Designing an antibody Fv against a DUF6894 protein

The target is the DUF6894 domain-containing protein from Methylobacterium durans: MGRYFFDLHEDDLTISDTVGEDLADRENAGHRASYILTQIAGDAPLTDGGKRLSATVRDEANRIVFTATLNIVGEWGELGTEPFG

The starting Fv, with its heavy chain (HC) and light chain (LC) each numbered sequentially, is: VH: DVQLQESGPSLVKPSQTLSLTCSVTGDDFASKDWSWIRKFPGNRLEYMGYVDYEGDSYYNPSLKSRISITRDTSKNQYYLDLNSVTTEDTATYYCANGNLVYWGQGTLVTVSA VL: DIVLTQSPATLSVTPGNSVSLSCRASQSVTYDLHWYQQKSHESPRLLIKFIAFRRSGIPSRFSGSGSGTDFTLSINSVETEDFGMYFCQQDFRSPPTFGGGTKLEIK

Modelled complex:
């Protein structure tokens, strides 16, 4: 059982966690961070050039124990364009 | 496009069972969780419960086992039964998906003698 | 149950001005604090999830902030379409609960 802090980023938005959450271990904290990122990504607007979300998990000693980044990079296809062979 | 639509009676007498149906289109009904929420006069919202993707139901303890939420995956429908209603159960009833992103339009149910 | 207390109960504003709506939780809800809008005769509409993350299609004039027990919904340059009820909601602890709402109305 440990207390973990989750800092979240989306483009220019940053939220620092000063409260934390009690979880069984750092692996569960990693799963918690991943869960939050996937839930945000499903409903968040896309911007030109894609979307970048990240999470940093810290323990009570303020040490980073996990990081996750979710990148969506979209590119429109060039219909009718052939690679030079 | 996920769409939810409530149906059922708008008037129920005290002591009867309030029964509502939610019809769902535009999603994989059987693999998702489905919720009921109600809004009382005066704008108070109450989460009532949900039925999960395995057909198991979970209820707000405040409803004192008066509530039953069930589903029929062959019809893409799920149901609310609220037993022994009183005038205090007068509310607008909403169906919604599990994470409360998609909501039905709501149906007002009045409990009156 | 976790009680969410919203203030003020009613907020009168002239379109073009900015406002802030408060939601306070009786105990920490960590990141699991969400904001909904409900206009007259409509169902609730999710605006922001996990404190600050806007749903696709929500205008950037809506923003959220806060942590743990104290949360704020900010609306920059209120538009006439923004008038209605605003609710915060937590789903950190069962049962999920909603705040009592703030009515945003034209001044």
């Amino acid at each position: 059982m440990g207390r973990y802090f989750f800092d979240l980023h989306e483009d220019d938005l940053t939220i620092s966690d000063t409260v934390g959450e009690d979880l069984a271990d750092r692996e569960n904290a990693g799963h918690r961070a991943s869960y939050i990122l996937t839930q945000i990504a499903g409903d968040a607007p896309l911007t030109d050039g894609g979307k970048r979300l990240s999470a940093t998990v810290r323990d009570e000693a303020n040490r980073i124990v996990f990081t996750a980044t979710l990148n969506i990079v979209g590119e429109w296809g060039e219909l009718g364009t052939e690679p030079f062979g | 496009d996920v769409q939810l639509q409530e149906s059922g009676p708008s008037l129920v007498k005290p002591s009867q069972t309030l029964s509502l149906t939610c019809s769902v289109t535009g999603d994989d009904f059987a693999s998702k969780d489905w919720s009921w929420i109600r809004k009382f006069p005066g704008n108070r919202l109450e989460y009532m419960g949900y039925v999960d993707y395995e057909g198991d139901s979970y209820y707000n303890p405040s409803l004192k086992s008066r509530i039953s939420i069930t589903r029929d995956t062959s019809k893409n429908q799920y149901y609310l039964d609220l037993n022994s209603v009183t005038t205090e159960d007068t509310a607008t009833y909403y169906c919604a998906n599990g994470n409360l992103v998609y909501w039905g339009q709501g149906t007002l149910v009045t409990v009156s003698a | 149950d976790i009680v969410l207390t919203q203030s003020p109960a009613t907020l009168s504003v002239t379109p073009g001005n900015s406002v802030s709506l408060s939601c306070r939780a009786s105990q920490s809800v960590t990141y699991d604090l969400h904001w909904y809008q409900q206009k007259s005769h409509e169902s609730p509409r999710l605006l922001i999830k996990f404190i600050a993350f806007r749903r696709s299609g929500i205008p950037s004039r809506f923003s959220g902030s806060g942590s743990g027990t104290d949360f704020t919904l900010s609306i920059n340059s209120v538009e006439t379409e923004d008038f209605g009820m605003y609710f915060c909601q937590q789903d950190f602890r069962s049962p999920p609960t909603f705040g009592g709402g703030t009515k945003l109305e034209i001044k």

All structures and binding outcomes here come from computation, and none has been measured.

Problem: What does LC V29F + LC K49I do to the starting design?

Solution: The pair is computed to be favorable, and this variant becomes the parent sequence. In the framework, LC Ile49 gives up lysine's salt bridge to target Asp43 and lies against target Ile40, a natural nonpolar partner. LC Arg55 takes over the salt bridge, the LC Ser56 backbone hydrogen-bonds to the same aspartate, and HC Asn99 bonds to target Gln39. In CDR-L1, Phe29 only grazes target Val19, while LC Thr30 loses its hold on target Glu21 and Arg32. The gain may come from adding hydrophobic contact while keeping the aspartate paired.

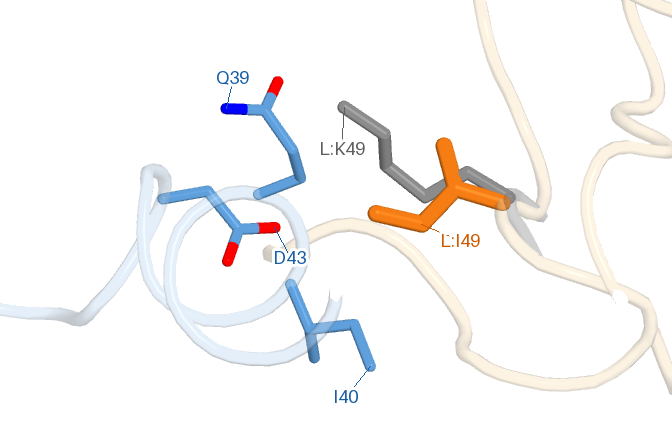
LC K49I is shown with target Gln39, Ile40 and Asp43, with the old side chain gray, the new one orange and target residues blue. Dashes in these pictures mark polar contacts in a single prediction; only those that persist from model to model count as bonds in the text.

Problem: How does LC D32V + LC F50E + LC R55K fare?

Solution: It is computed to be strongly unfavorable, with no reliable binding arrangement. The parent sequence has salt bridges from LC Asp32 to target Arg32 and from LC Arg55 to target Asp43, while LC Phe50 covers target helix residues Ile36, Gln39 and Ile40. Removing a charge pair and putting a carboxylate beside isoleucines are both plausible costs.

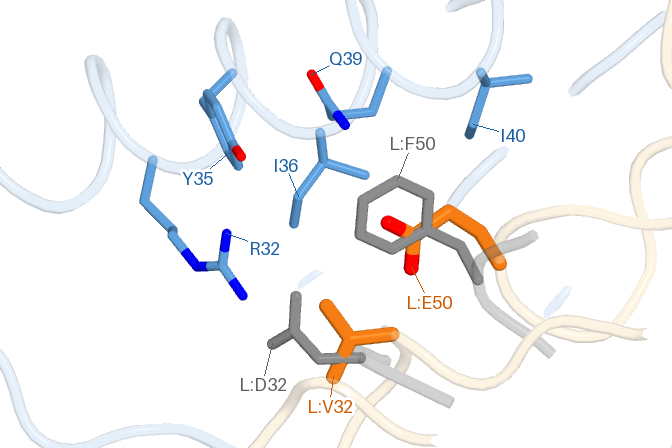
LC F50E and LC D32V appear with target Arg32, Ile36, Gln39 and Ile40.

Problem: What follows from LC F29Y + LC A52D?

Solution: The result is computed to be strongly unfavorable, and the complex cannot be modelled with confidence. LC Phe29 has little contact to lose, but LC Ala52 in CDR-L2 sits against target strand residue Ile15, where a larger, charged side chain probably fits poorly.

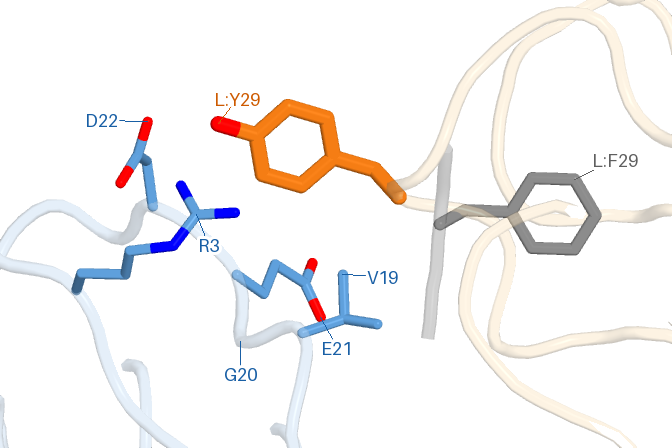
LC F29Y, laid onto the parent sequence's pose, appears near target Val19, Gly20 and Glu21.

Problem: What happens when CDR-L2 receives LC F50Y + LC F53H + LC R55W?

Solution: This trial is computed to be strongly unfavorable and yields no dependable pose. LC Phe53 normally touches target Leu8, Glu10, Leu13, Ile15 and Ile40, spanning strands and helix. Histidine may be too polar for that largely hydrophobic patch, and tryptophan cannot replace arginine's salt bridge.

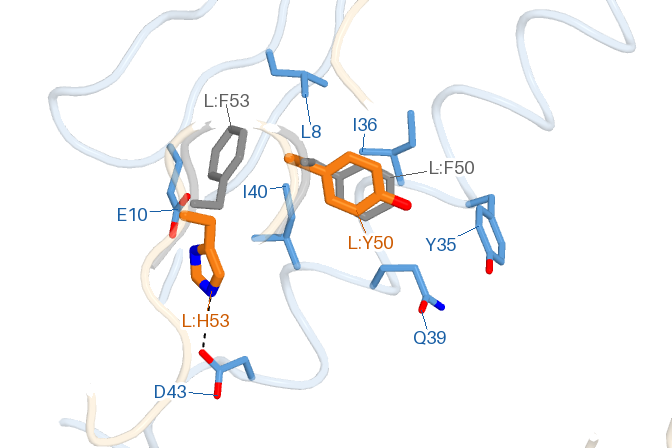
LC F53H and LC F50Y are drawn with target Leu8, Glu10, Ile36 and Ile40.

Problem: And LC F50Y + LC F53Y + LC R55F?

Solution: This set too is computed to be strongly unfavorable, leaving the binder's placement uncertain. Both contacting phenylalanines gain hydroxyls, and the charge facing target Asp43 disappears. A buried hydroxyl or the lost salt bridge could be responsible.

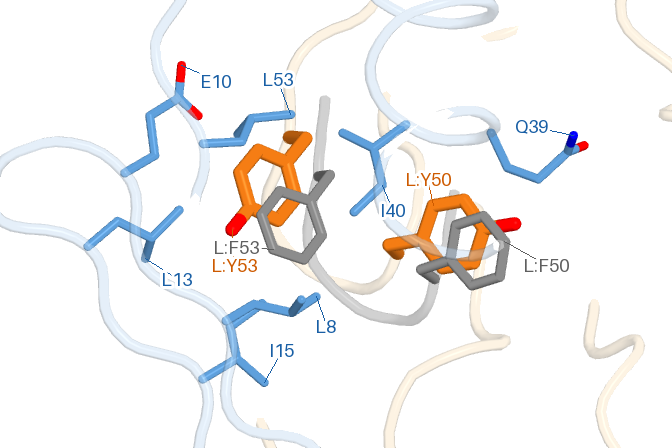
LC F53Y and LC F50Y appear among target Leu8, Leu13, Ile15 and Ile40.

Problem: Where does LC T30I + LC Y31F + LC S56D lead?

Solution: The combination is computed to be unfavorable. LC Ile30 makes fuller contact than threonine, reaching target Phe6, Asp17, Val19 and Gly20. However, LC Phe31 lacks the hydroxyl that bonds to the backbone of target Phe6 and Ile15, and HC Asn99 loses its hydrogen bond. LC Asp56 keeps serine's contacts with target Asp43, though the like charges may repel.

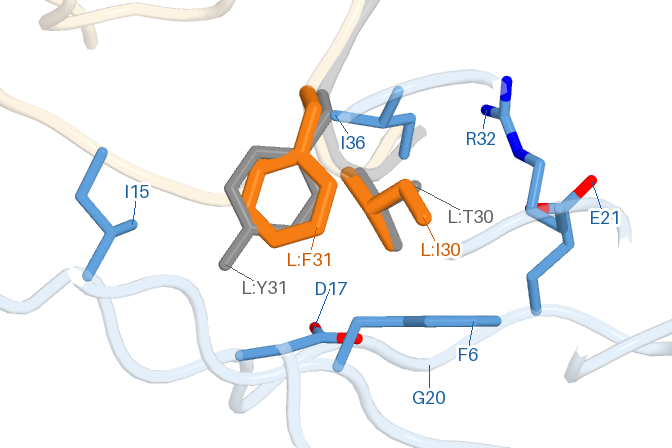
LC Y31F and LC T30I are shown with target Phe6, Ile15, Asp17 and Gly20.

Problem: What is the effect of LC S28Q + LC F50L + LC S56N?

Solution: The effect is computed to be strongly unfavorable. LC Gln28 gains contact with target Val19 and LC Asn56 preserves serine's contacts, but LC Leu50 reaches only target Ile40, abandoning Ile36 and Gln39. LC Ile49 and HC Asn99 also lose their helix contacts, which suggests that covering this helix matters.

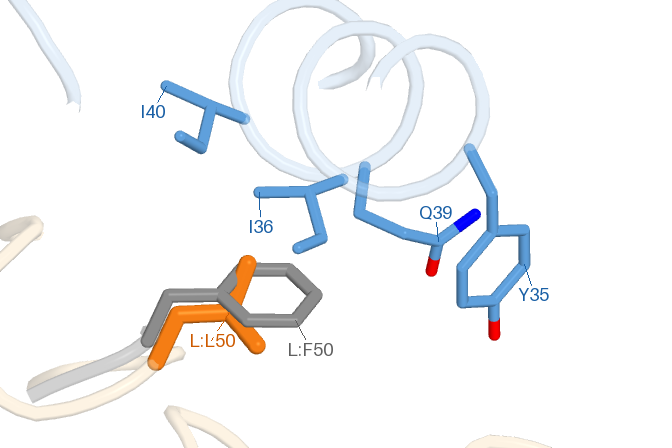
LC F50L appears beside target Tyr35, Ile36, Gln39 and Ile40.

Problem: How does LC D32P + LC F53L + LC R55S compare with the parent sequence?

Solution: It is computed to be strongly unfavorable, and no trustworthy complex emerges. The salt-bridge partners of target Arg32 and Asp43 are both gone, the ring spanning strands and helix is replaced, and proline may distort CDR-L1. Any of these could contribute.

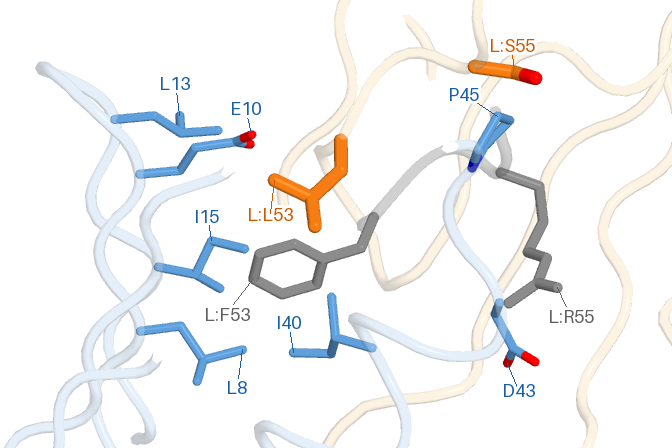
LC F53L and LC R55S are drawn with target Leu8, Leu13, Ile15, Ile40 and Asp43.

Problem: What should we expect of LC Y31I + LC D32N + LC F92Y?

Solution: Together they are computed to be unfavorable. LC Ile31 keeps only target Leu8 and Ile36, neutral LC Asn32 scarcely meets target Arg32, and LC Ser56 loses its backbone bond. In CDR-L3, Tyr92 stays against target Glu21 and adds a bond to the Gly20 backbone, while LC Ile51 reaches target Ile15. These gains apparently fall short of the losses, which include a salt bridge.

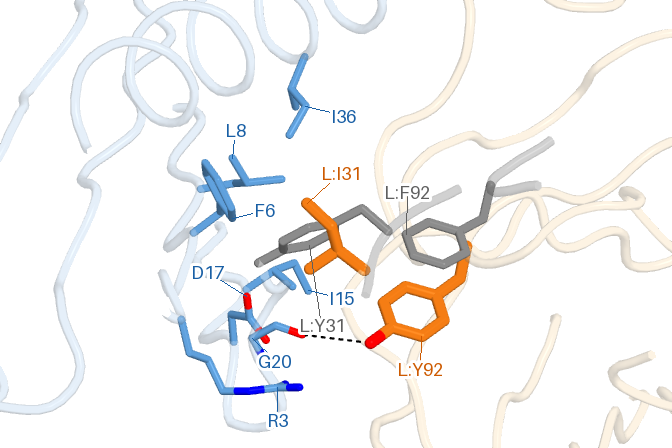
LC Y31I and LC F92Y appear with target Phe6, Leu8, Gly20 and Ile36.

Problem: What comes of HC N99R + LC Y31L + LC S56G?

Solution: The trial is computed to be about neutral, so the parent sequence stays. In CDR-H3, Arg99 keeps the bond to target Gln39 and adds packing there, and LC Ile51 meets target Ile15. LC Leu31 retains only target Phe6 and Leu8, while LC Gly56 lets go of target Asp43. Gains and losses may cancel, so tyrosine's backbone bonds seem replaceable.

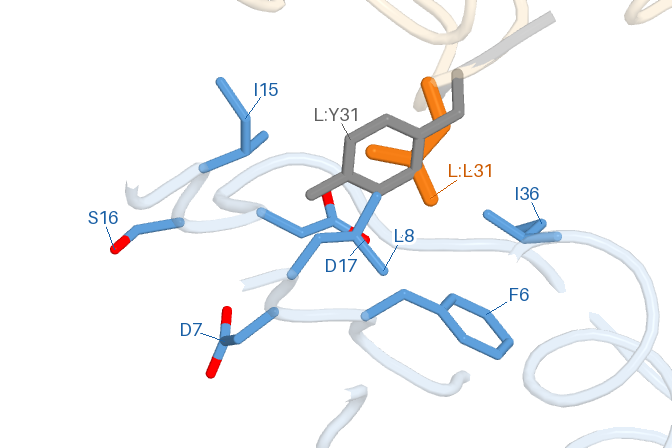
LC Y31L is shown with target Phe6, Leu8, Ile15 and Asp17.

Problem: Which way does LC Y31T + LC F50H move the design?

Solution: The move is computed to be unfavorable. LC Thr31 touches only target Leu8, and LC His50 keeps the helix isoleucines but loses target Gln39. Although LC Thr30 regains target Glu21, target Asp43 loses its salt bridge and its contacts with LC Ser56. The thinner interface probably explains the decline.

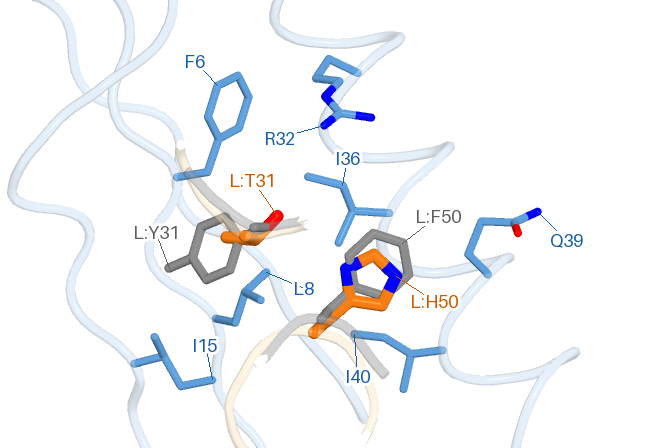
LC Y31T and LC F50H appear with target Leu8, Ile36, Gln39 and Ile40.

Problem: What about HC N99H + LC T30R + LC A52N?

Solution: These mutations are computed to be strongly unfavorable, with no credible pose to inspect. They alter the partner of target Gln39, put a long cation where threonine skims a target loop, and replace the alanine against target Ile15. As with aspartate earlier, a larger polar group at LC position 52 is a suspect, though neither trial isolates it.

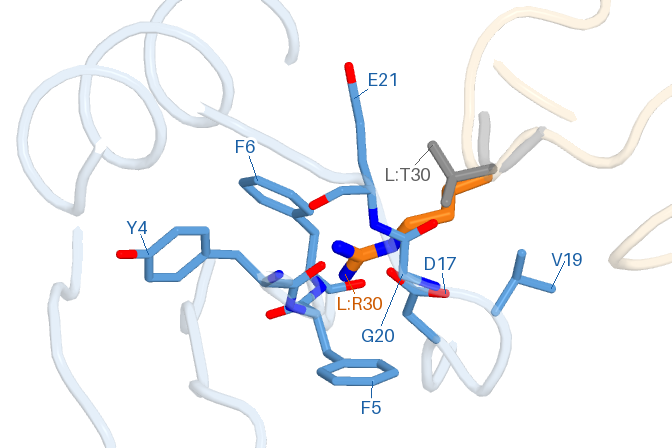
LC T30R, laid onto the parent sequence's pose, appears near target Phe6, Asp17, Val19 and Glu21.

Problem: How does CDR-L1 respond to LC F29Y + LC T30S?

Solution: The pair is computed to be unfavorable. LC Tyr29 brushes target Val19 just as phenylalanine does, and LC Ser30 turns a glancing contact with target Asp17 into a hydrogen bond. The contacts do not explain this result.

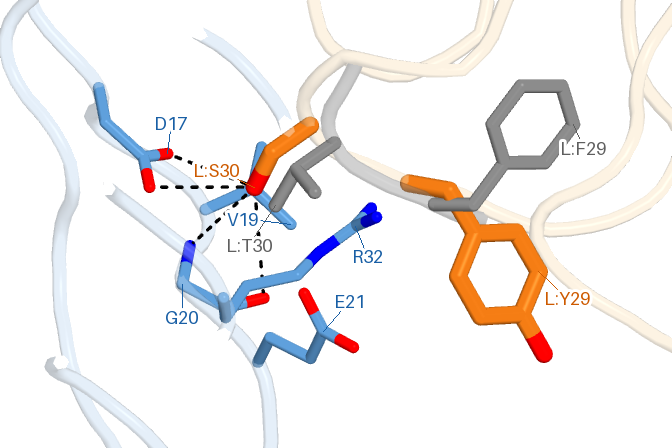
LC T30S and LC F29Y are drawn with target Asp17, Val19, Gly20 and Glu21.

Problem: What does LC T30Y + LC F53V produce?

Solution: The outcome is computed to be strongly unfavorable, and the binding geometry is unresolved. Tyrosine adds bulk at a lightly engaged position, while valine is probably too short to span target Leu8, Leu13, Ile15 and Ile40 as LC Phe53 does.

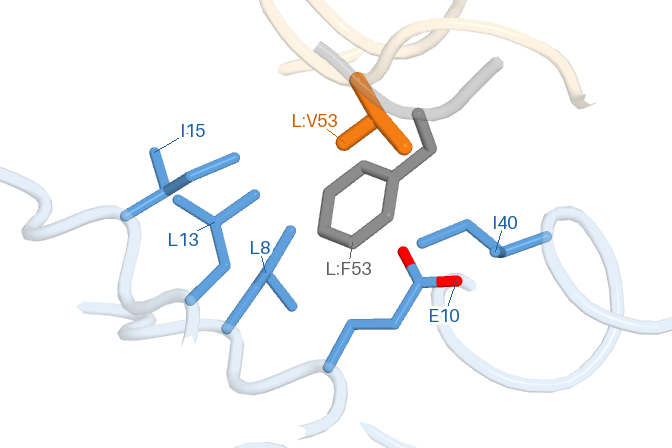
LC F53V appears among target Leu8, Glu10, Leu13, Ile15 and Ile40.

Problem: How does HC D33E + HC V101M + LC Y31V fare?

Solution: It is computed to be favorable, and all three mutations enter the parent sequence. In CDR-H3, the longer Met101 reaches target Asp43, which valine does not, while Glu33 in CDR-H1 remains without steady contact. LC Val31 gives up tyrosine's backbone bonds and keeps only target Leu8 and Asp17. Meanwhile LC Ser28 settles against target Val19, LC Ile51 meets target Ile15, and LC Arg55 bonds to the backbone of target Gln39. The binder may seat better overall, but no single mutation can take the credit.

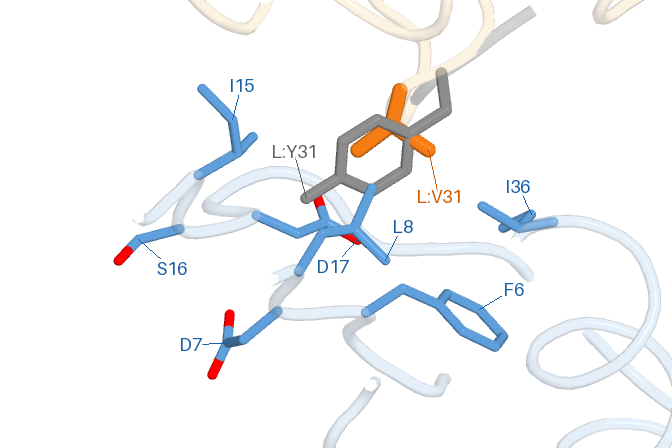
LC Y31V is shown with target Phe6, Leu8, Ile15 and Asp17.

Problem: What does LC T30Y + LC I49W do to this new parent sequence?

Solution: The change is computed to be unfavorable. LC Tyr30 trades threonine's hydrogen bond to target Asp17 for bonds to the backbone of target Phe6 and Ile15, and LC Trp49 touches target Gln39 and Ile40 as isoleucine does. Yet LC Ser28 loses target Val19, LC Val31 loses target Leu8, and LC Arg55 loses its backbone bond. The added bulk may displace these neighbors.

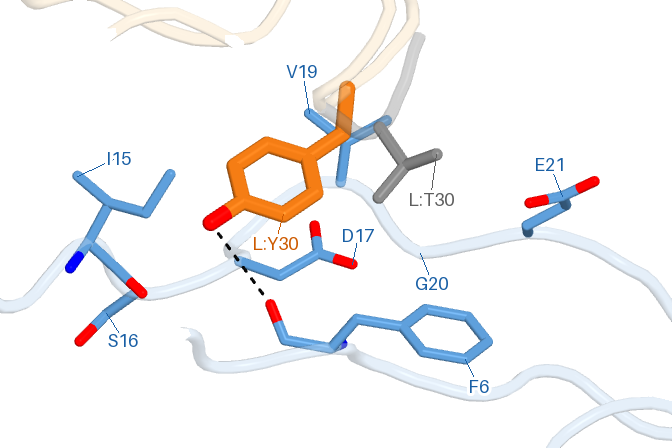
LC T30Y appears with target Phe6, Ile15, Ser16 and Asp17.

Problem: What follows from LC T30S + LC D91T + LC P96S?

Solution: This set is computed to be favorable and is carried into the parent sequence. LC Ser30 keeps threonine's bond to target Asp17 and contact with Gly20, and LC Arg55 gains packing against target Ile40. Neither CDR-L3 position steadily touches the target before or after, so any effect of theirs is presumably indirect. LC T30S also occurs in an unfavorable trial, which cautions against crediting it alone.

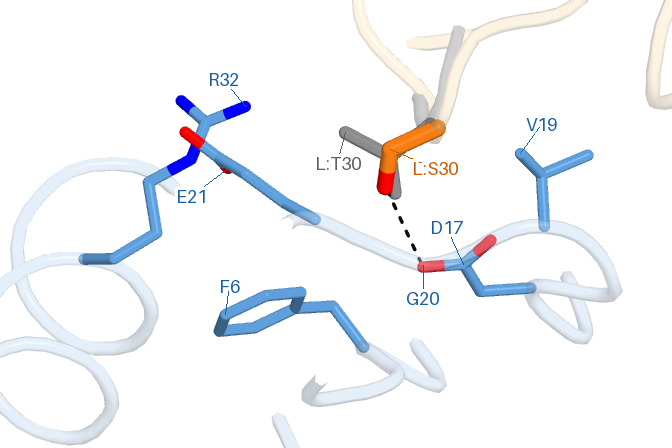
LC T30S is drawn with target Asp17, Val19, Gly20 and Glu21.

Problem: Where does LC F50Y + LC R93Q + LC S94P lead?

Solution: It is computed to be essentially neutral, and the parent sequence is retained. LC Tyr50 covers target Ile36, Gln39 and Ile40 just as phenylalanine does, and the two CDR-L3 positions still make no steady contact. Tyrosine seems tolerated here, hinting that the earlier losses involving LC F50Y owe more to LC positions 53 and 55, although the background differs.

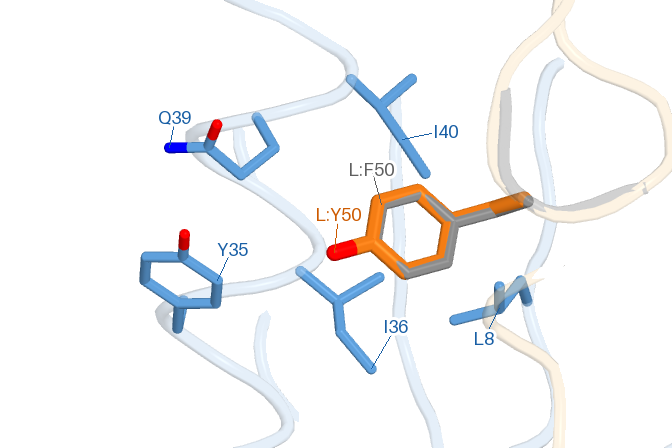
LC F50Y appears beside target Ile36, Gln39 and Ile40.

The best design carries HC D33E + HC V101M + LC V29F + LC T30S + LC Y31V + LC K49I + LC D91T + LC P96S. It is computed to be far more favorable than the start, with a confidently predicted interface, and its sequence is: VH: DVQLQESGPSLVKPSQTLSLTCSVTGDDFASKEWSWIRKFPGNRLEYMGYVDYEGDSYYNPSLKSRISITRDTSKNQYYLDLNSVTTEDTATYYCANGNLMYWGQGTLVTVSA VL: DIVLTQSPATLSVTPGNSVSLSCRASQSFSVDLHWYQQKSHESPRLLIIFIAFRRSGIPSRFSGSGSGTDFTLSINSVETEDFGMYFCQQTFRSPSTFGGGTKLEIK

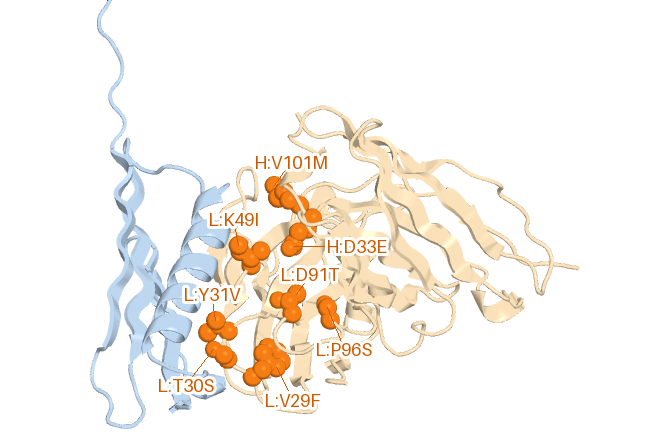
The whole final complex is shown with the target pale blue, the binder pale orange and the side chains that differ from the start as orange spheres.

What, then, does this target want? The predictions favor a hydrophobic center built around CDR-L2. It has phenylalanine, or perhaps tyrosine, at LC position 50 over target Ile36, Gln39 and Ile40, with LC Ile49 alongside. LC Phe53 spans strands and helix, while LC Ile51 and the small LC Ala52 lie against target Ile15.

Around that center they favor matched polar partners: LC Asp32 for target Arg32, a small hydroxyl side chain at LC position 30 for target Asp17, and LC Arg55, which in the best design bonds to the backbone of target Gln39 and Ile40. LC Ser56 and HC Met101 meet target Asp43, and LC Phe92 rests on target Glu21. A compact valine serves at LC position 31, at least alongside the HC mutations.

The predictions disfavor combinations that remove the ring at LC position 50, replace LC Phe53, LC Asp32 or LC Arg55, put a larger polar residue at LC position 52, or add bulk at LC position 30. Because every trial changes several residues, each of these preferences remains an inference.